Scientist: Our nanobody covers a patch of bacterial phosphopantetheine adenylyltransferase where a charge-rich helix runs beside an exposed strand. Numbering is sequential along each chain, not by an antibody scheme.

The target is: MRRAVCPGSYDPVTNGHLDIIERASKLFDEVVVAVLINKSKKSLFSVEERLEMLREVTEPWPNVRIDAWHGLLVDYCRTNGIGAIVKGLRAVSDFDYELQMAQMNQQLSGVETMFMSTNPQYSFLASSLVKEVATYGGDVSDLVPAKIEQRLRERLAERA

The starting binder, our first template, is: QVQLVESGGGLVQAGGSLRLSCAASESISSFYDVGWFRQAPGPEREFVATIRLRVDIKYYRNSVKGRFTISRDNAKNTVYLQMNNMKPEDTAVYYCAAIRDIGGWRPSEYAYWGQGTQVTVSS

The predicted pose of the binder on its target:
């Protein structure tokens, strides 16, 4: 079985994330979308909420599984038989950093990193941008699924 | 051979409460996820609640949020479903299911299933 992981914060999941997840699901027998828990980082949504949103938006892809992890990604990969880490490269990505991480992970556990270019439509898209635009009342309907947009607006209204 | 045995089903009036138990023949910490599913008339078992045992993360079907609570007791190798404020639409056969691999919430992902327990909510 060829299993890959798409790691990230997913706070919230965006159409850019879903583009990568869907394309990975066509290349591997199974794709795990792993929410990486960083307790020192302030998040808009709880881990439970992020997992719930991911389950809703990845439902059409039966070989996509949703999980959360606290710890080193390479340990997660080793423990769960994951041979590939899939990451999207965006215009805002730090390629040198990502290359260093990929080389370190390969040395530590032999796990490979596959970089996928994002759909040009989403090359500028990060969760932080989505949150910023929505905070000031901007239209994010093309950047996240409708269900996620609704949750985002409700959460931001609560914090206003 | 893994065995899951449900108990606690029965008849309850609308607004009432029941607690279902799922006793496992081995340590529940050997499972990645344990979930409750239900089947009303129709072909599909529907997701009710799951617990990701290693991280104690719980997930609920929207229609039961705030009314149902999944929990576990490792010492008794048992997972529970506390069902409060029950409604006639909760009437179903309830199944406990488990998986040892990454996954959980789709019925097709679970490898081990109990025989089910009938829950009937009278109006």
């Amino acid at each position: 079985m060829r299993r890959a992981v798409c790691p990230g914060s997913y706070d919230p999941v965006t159409n850019g994330h879903l583009d990568i997840i869907e394309r990975a699901s066509k290349l591997f027998d199974e794709v795990v979308v792993a929410v990486l828990i960083n307790k020192s980082k302030k998040s808009l949504f709880s881990v439970e909420e992020r997992l719930e949103m991911l389950r809703e938006v990845t439902e059409p892809w039966p070989n996509v599984r949703i999980d959360a992890w606290h710890g080193l990604l390479v340990d997660y990969c080793r423990t769960n038989g994951i041979g590939a880490i899939v990451k999207g490269l965006r215009a805002v990505s730090d390629f040198d950093y990502e290359l260093q991480m990929a080389q370190m992970n390969q040395q530590l556990s032999g796990v490979e990193t596959m970089f996928m270019s994002t759909n040009p439509q989403y090359s500028f898209l990060a969760s932080s941008l989505v949150k910023e635009v929505a905070t000031y009342g901007g239209d994010v309907s093309d950047l996240v699924p409708a269900k996620i947009e609704q949750r985002l607006r409700e959460r931001l209204a609560e914090r206003a | 051979q893994v065995q899951l045995v449900e108990s606690g089903g029965g008849l309850v009036q609308a607004g009432g409460s029941l607690r279902l138990s799922c006793a496992a023949s081995e340590s529940i910490s050997s499972f990645y996820d344990v979930g409750w599913f239900r089947q009303a008339p129709g072909p599909e078992r529907e997701f009710v609640a799951t617990i990701r045992l290693r991280v104690d993360i719980k997930y609920y079907r929207n229609s039961v949020k705030g009314r149902f609570t999944i929990s576990r007791d490792n010492a008794k190798n048992t997972v529970y479903l506390q069902m409060n404020n029950m409604k006639p639409e909760d009437t179903a056969v309830y199944y406990c299911a488990a998986i040892r691999d990454i996954g959980g919430w789709r019925p097709s992902e679970y490898a081990y299933w109990g025989q089910g327990t009938q829950v009937t909510v009278s109006s």

Colleague: Every structure and outcome here is computed, not measured in a lab.

Scientist: Would swapping the template for R52Q/D101E improve predicted binding?

Colleague: No, a large setback is predicted. Binder R52 hydrogen-bonds to the target's I66 backbone and forms a salt bridge with D67; glutamine offers only a hydrogen bond to D67. Binder E101 keeps its charge but loses the bridge to target R3. Either change could be responsible.

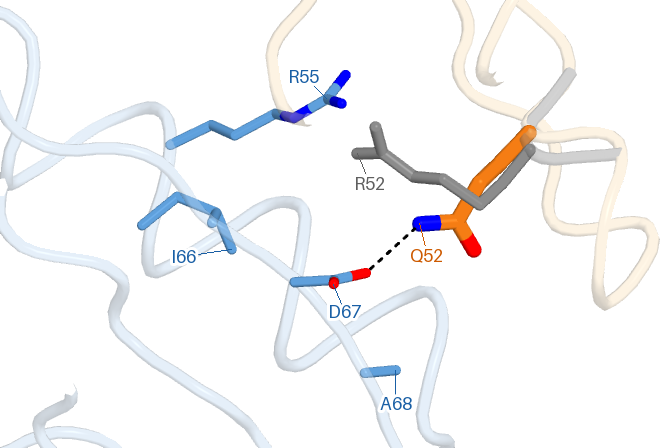
R52Q beside target R55, I66 and D67, with the old side chain gray, the new one orange and target residues blue. These views use one predicted model apiece and draw its polar contacts as dashes; the text follows the consensus of the predictions, so the two can differ.

Scientist: Should I worry about I57L/D101V/I102A?

Colleague: Yes, predicted binding is far worse, with no reliable placement. In the template, I57 rests against target E48 and L51, and I102 against target V32, D67, Y76 and N80. Alanine probably underfills that second patch, while valine at 101 cannot pair with target R3.

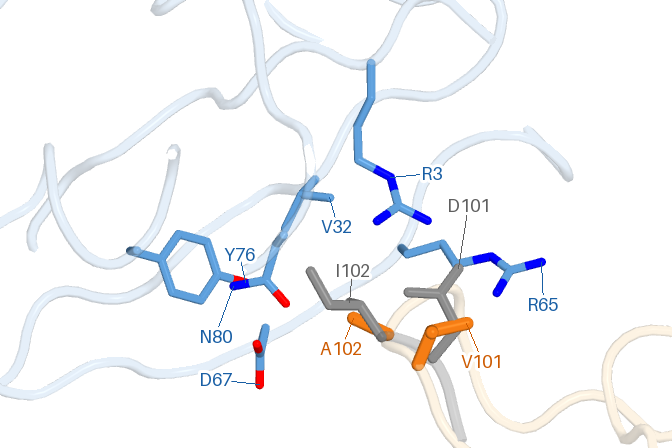
I102A and D101V, laid onto the earlier pose, near target R3, V32, D67 and N80.

Scientist: Would you expect Y32H/I57Y/R106V to loosen the hold?

Colleague: Yes, the modelled hold loosens, and the binder shifts. Its residue 32 switches hydrogen-bond partners from target D67 to N80, and residue 57 meets target H70. Binder R106 bonds to the target backbone at T58, E59, W61 and V64; valine's side chain cannot, and lies against target E52 and R55 instead.

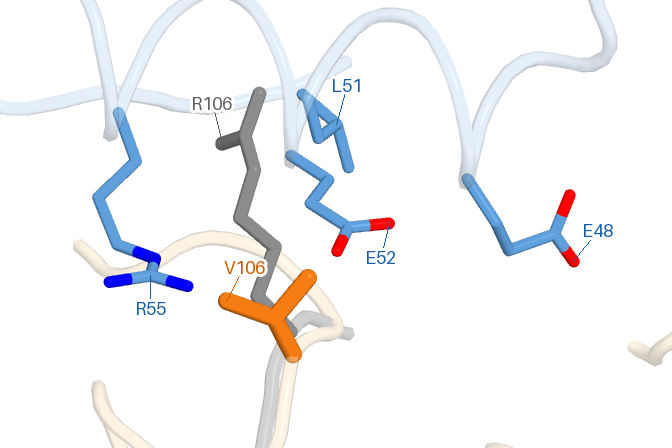
R106V, with the old binder laid onto the new pose, near target E52 and R55.

Scientist: Is I57T/R106W predicted to bind less well than the template?

Colleague: Yes, much weaker binding is predicted, and no convincing pose emerges. Threonine offers target L51 less hydrophobic surface, and rigid tryptophan probably cannot reproduce arginine's spread of hydrogen bonds.

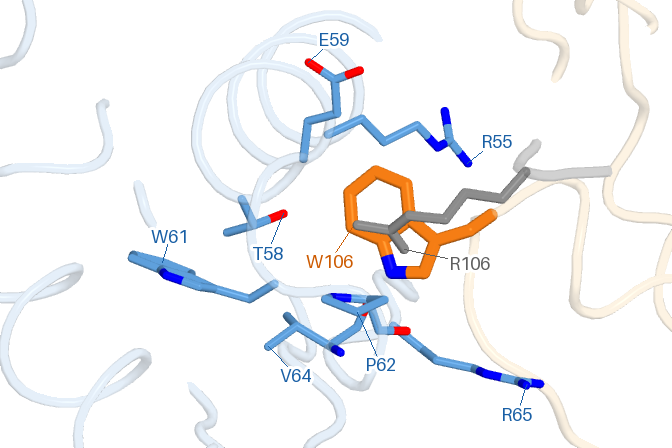
R106W, laid onto the earlier pose, near target T58, E59, W61 and V64.

Scientist: Does modelled binding survive Y32S/I102T intact?

Colleague: No, it is predicted to weaken sharply, leaving the placement uncertain. Serine may be too short to replace binder Y32's hydrogen bond and packing with target D67, while threonine would bring a hydroxyl toward hydrophobic target V32.

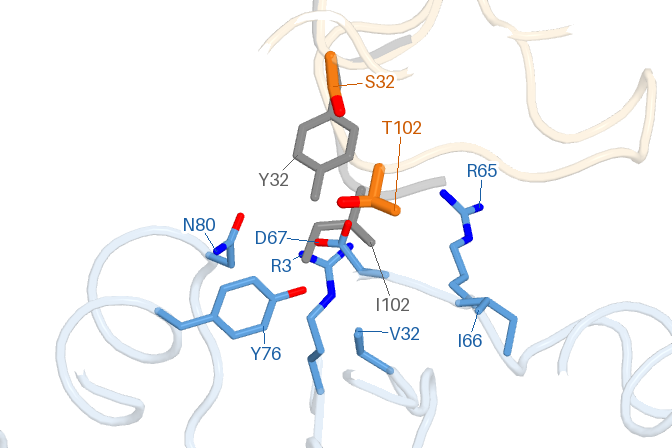
I102T and Y32S, laid onto the earlier pose, near target V32, D67 and Y76.

Scientist: Would I57M/G103E improve on the template?

Colleague: No, the prediction is a large setback without a settled pose. Binder G103 only grazes target R65, but glycine may permit a loop shape that glutamate disfavors. Methionine could also disturb the fit against target E48 and L51.

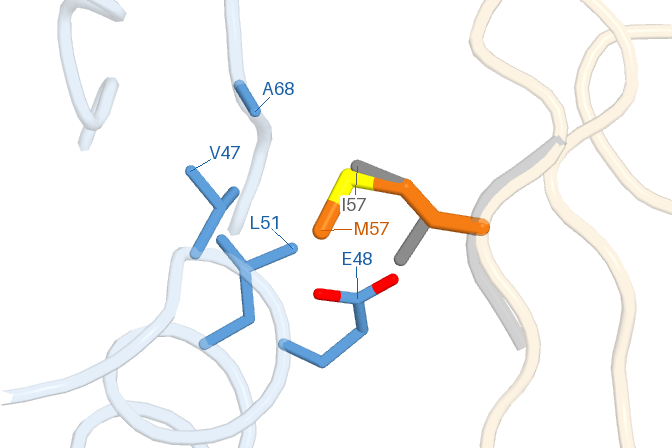
I57M, laid onto the earlier pose, near target E48 and L51.

Scientist: Is W105Q/R106Y cause for concern?

Colleague: Yes, computed binding falls steeply, and the pose is unresolved. Glutamine removes the broad ring lying against target R55 and E59, and tyrosine has fewer hydrogen-bond donors than arginine for the target backbone. Both losses plausibly matter.

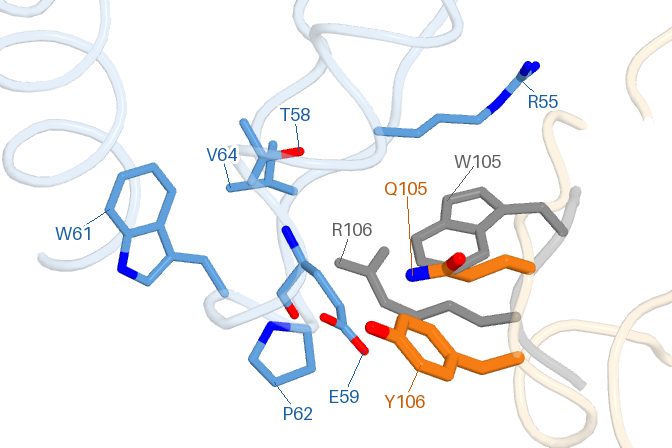
R106Y and W105Q, laid onto the earlier pose, near target R55, E59 and V64.

Scientist: Is K58T/I99A/G104R expected to loosen the hold?

Colleague: No, it is predicted to tighten, and this variant becomes the template. Where glycine merely brushes target R55, binder R104 lies along it, hydrogen-bonds to target T58 and the R55 and V64 backbones, and pairs with target E59. Binder residues 58 and 99 make little or no contact, so arginine is the likeliest contributor, though it isn't isolated. Elsewhere, binder V55 gains target W69, while binder I57 leaves target E48 and L51.

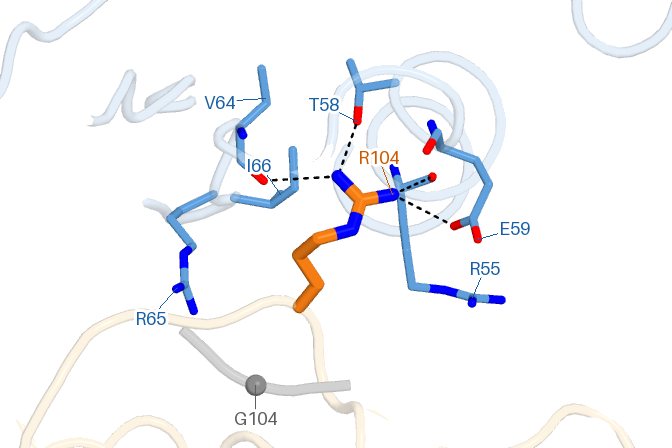
G104R beside target R55, T58, E59 and V64.

Scientist: Is weaker binding predicted for D101Y/I102M/R106L?

Colleague: Yes, far weaker in the prediction, with no dependable pose. The binder gives up the charges through which D101 pairs with target R3 and R106 now pairs with target E59. Flexible methionine may also fit against target V32 less neatly than branched isoleucine.

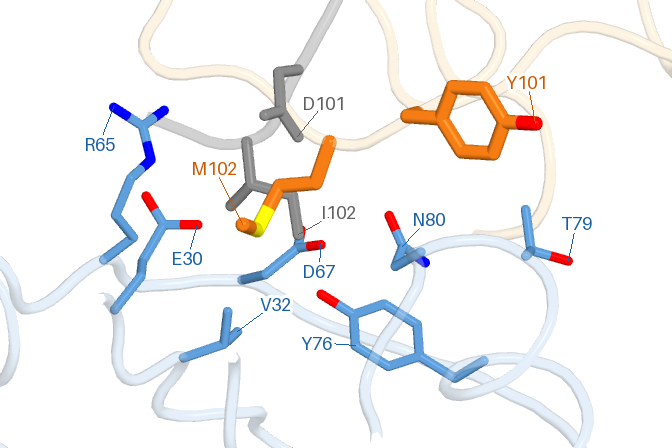
I102M and D101Y near target E30, V32, R65 and D67.

Scientist: Does predicted binding come through W105L/E109Y intact?

Colleague: No, modelled binding weakens. Binder W105 now spans target L51, R55 and I66, whereas leucine reaches only R55. Binder Y109 gains contact with target R65, but hydrogen bonds to target I66 and E48 disappear elsewhere. The losses apparently outweigh the gain.

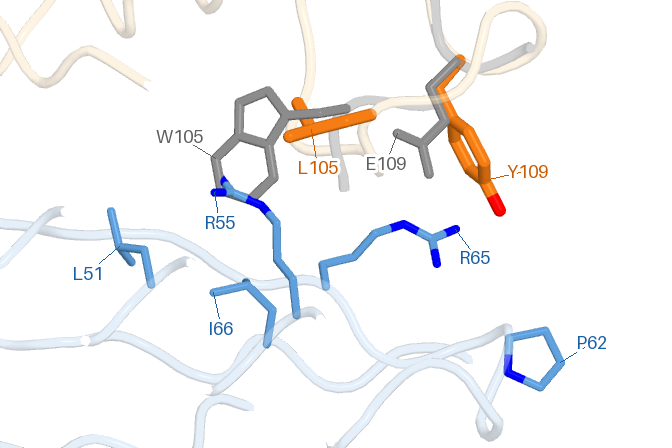
W105L and E109Y near target L51, R55, R65 and I66.

Scientist: Would switching to Y32G/I102Y help?

Colleague: No, a large setback is expected, and the binder cannot be placed reliably. Glycine removes the side chain that holds target D67, and tyrosine may be too bulky for isoleucine's niche by target V32 and N80.

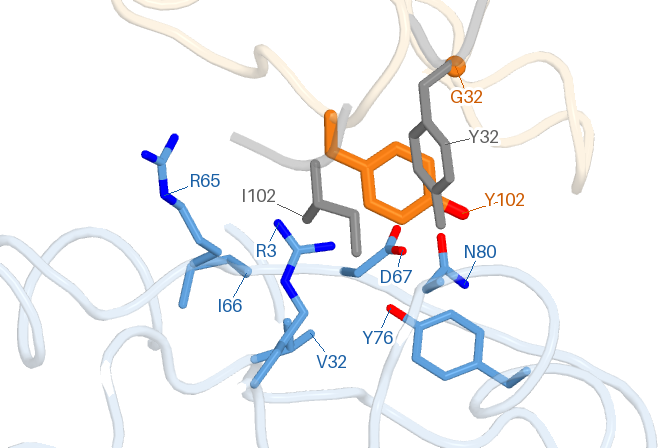
I102Y and Y32G, laid onto the earlier pose, near target V32, D67 and N80.

Scientist: Should I worry about V34I/Y59F/E109D?

Colleague: No, it is predicted to enhance binding, and it becomes the template. Binder F59 gives up tyrosine's hydrogen bond to target R55 but lies across E48, L51, E52 and R55. Binder D109 forms a salt bridge with target R65, where glutamate had no steady partner. Binder residue 34 makes no lasting contact either way. Both the packing and the bridge could contribute.

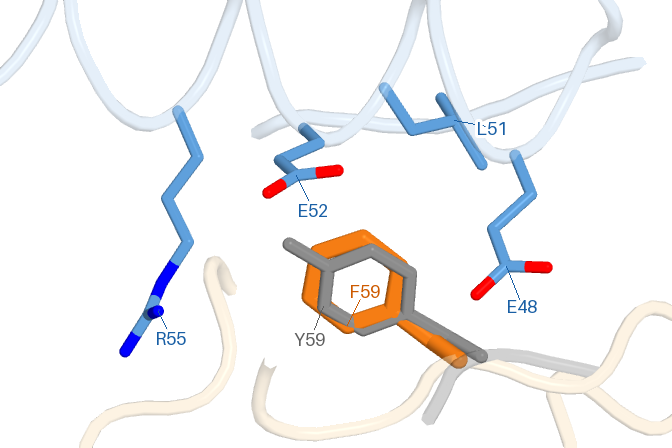
Y59F beside target E48, L51, E52 and R55.

Scientist: Would you expect F59Y/S108E/A111D to loosen the hold?

Colleague: No, the predicted hold is about the same, so the template stays. Tyrosine covers the same target residues as phenylalanine, and neither new acid finds a steady partner. This suggests that removing the hydroxyl is not the main source of the previous gain.

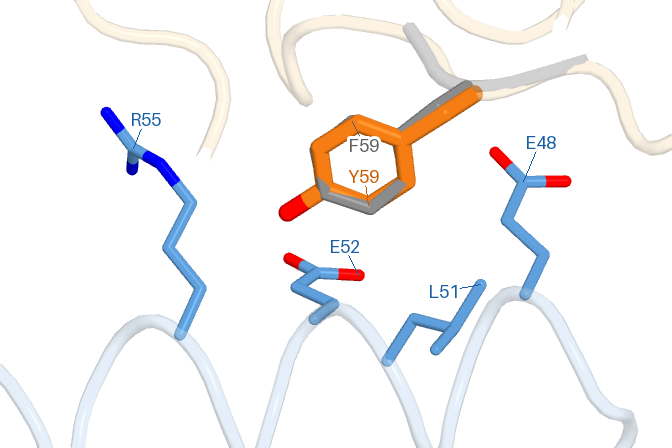
F59Y beside target E48, L51, E52 and R55.

Scientist: Would I102A/R104Q/D109E be expected to bind less well?

Colleague: Yes, much weaker binding is predicted. Alanine loses contact with target V32 and N80. Glutamine abandons arginine's bonds to target R55, T58 and V64, meeting R65 and the I66 backbone instead. Binder E109 keeps the bridge to target R65, which points toward the other two changes.

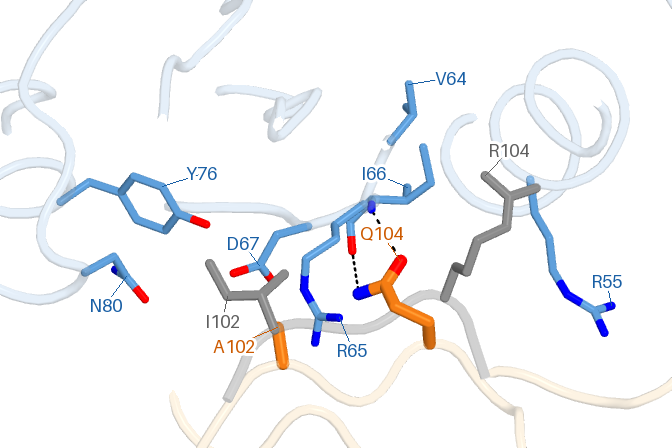
R104Q and I102A near target R55, V64, R65, I66 and N80.

Scientist: Does computed binding survive R54Q/I102K/G103D?

Colleague: No, it is predicted to weaken greatly, with no clear pose. In the template, R54 touches target W69 and hydrogen-bonds to N80, while binder G103 bonds backbone to backbone with target I66. Aspartate may distort that pairing, and lysine would bring a positive charge near target V32 and R65.

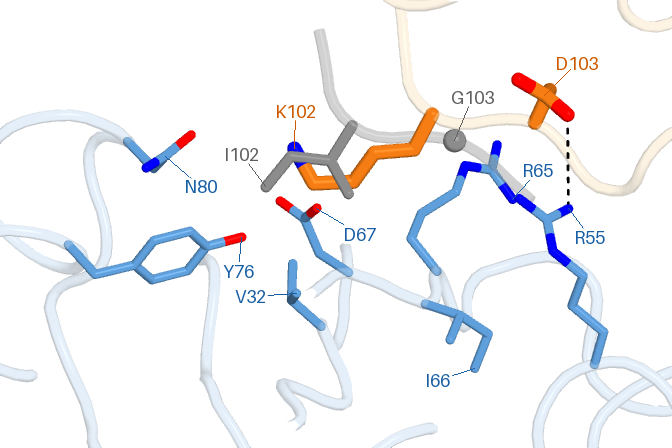
I102K and G103D near target V32, R65, I66 and D67.

Scientist: Would G103E/R104F make a better template?

Colleague: No, computed binding is far worse and the placement doubtful. Phenylalanine cannot supply arginine's side-chain hydrogen bonds, and glutamate may crowd the loop's close approach to target I66.

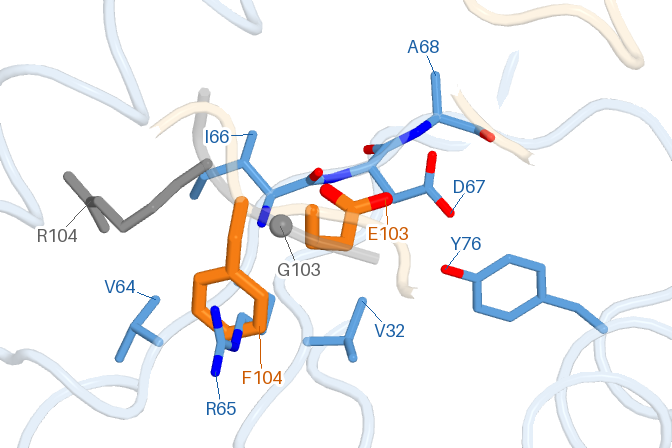
R104F and G103E, laid onto the earlier pose, near target V64, R65 and I66.

Scientist: Should Y32H/R52I worry me?

Colleague: No, predicted binding improves, making this the template. Binder H32 preserves the hydrogen bond and packing with target D67. Binder I52 gives up arginine's bonds to target I66 and D67 and only skims L51, D67 and A68, so that salt bridge appears dispensable here. Binder I57 gains target I37 and binder R104 settles against target V64, but other contacts vanish, and the balance doesn't clearly explain the gain.

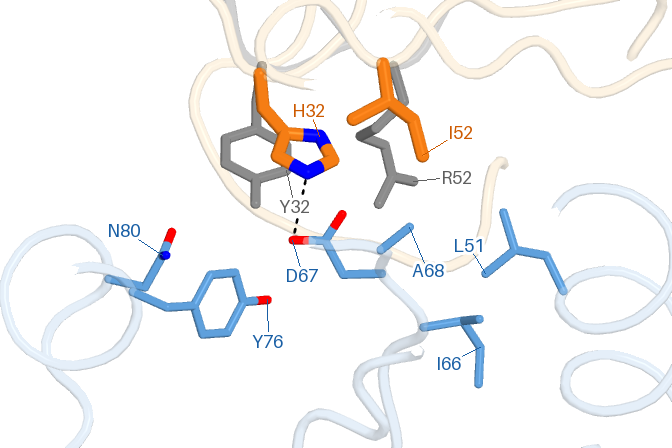
Y32H and R52I near target L51, I66, D67 and A68.

Scientist: Which design is best overall?

Colleague: This last one, carrying Y32H/V34I/R52I/K58T/Y59F/I99A/G104R/E109D. It is predicted to bind far better than the start, with a confidently modelled interface.

Its sequence is: QVQLVESGGGLVQAGGSLRLSCAASESISSFHDIGWFRQAPGPEREFVATIILRVDITFYRNSVKGRFTISRDNAKNTVYLQMNNMKPEDTAVYYCAAARDIGRWRPSDYAYWGQGTQVTVSS

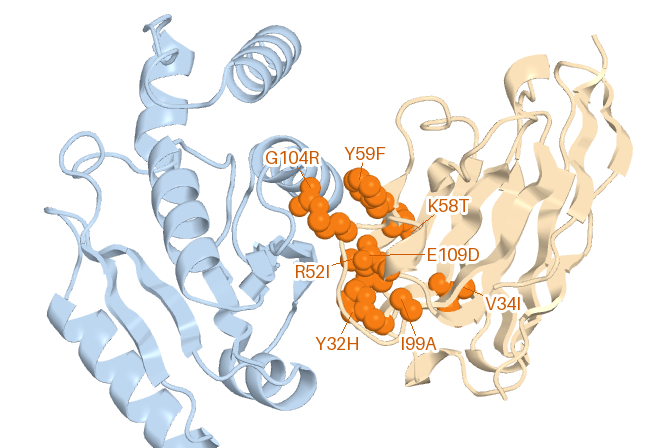
The final complex, with the target pale blue, the binder pale orange and side chains that differ from the start as orange spheres.

Scientist: So what does this target want from a binder?

Colleague: The predictions favor a CDR3 loop fitted closely to the strand and helix, though the changes come in groups, so individual roles are inferred. That means aspartate at 101 facing target R3, isoleucine at 102 against target V32, and glycine at 103 pairing with the target's I66 backbone. Arginine at 104 supplies hydrogen bonds around target R55, T58 and V64, and tryptophan at 105 covers target L51, R55 and I66.

Outside that loop, they favor a hydrogen-bonding ring at binder position 32 for target D67, phenylalanine or tyrosine at 59 against the helix, and hydrophobic residues at 55 and 57 near target I37. An acid at binder position 109 can pair with target R65. They argue against shrinking, enlarging or charging binder I102, putting an acid at 103, or replacing binder D101, R104, W105 or R106.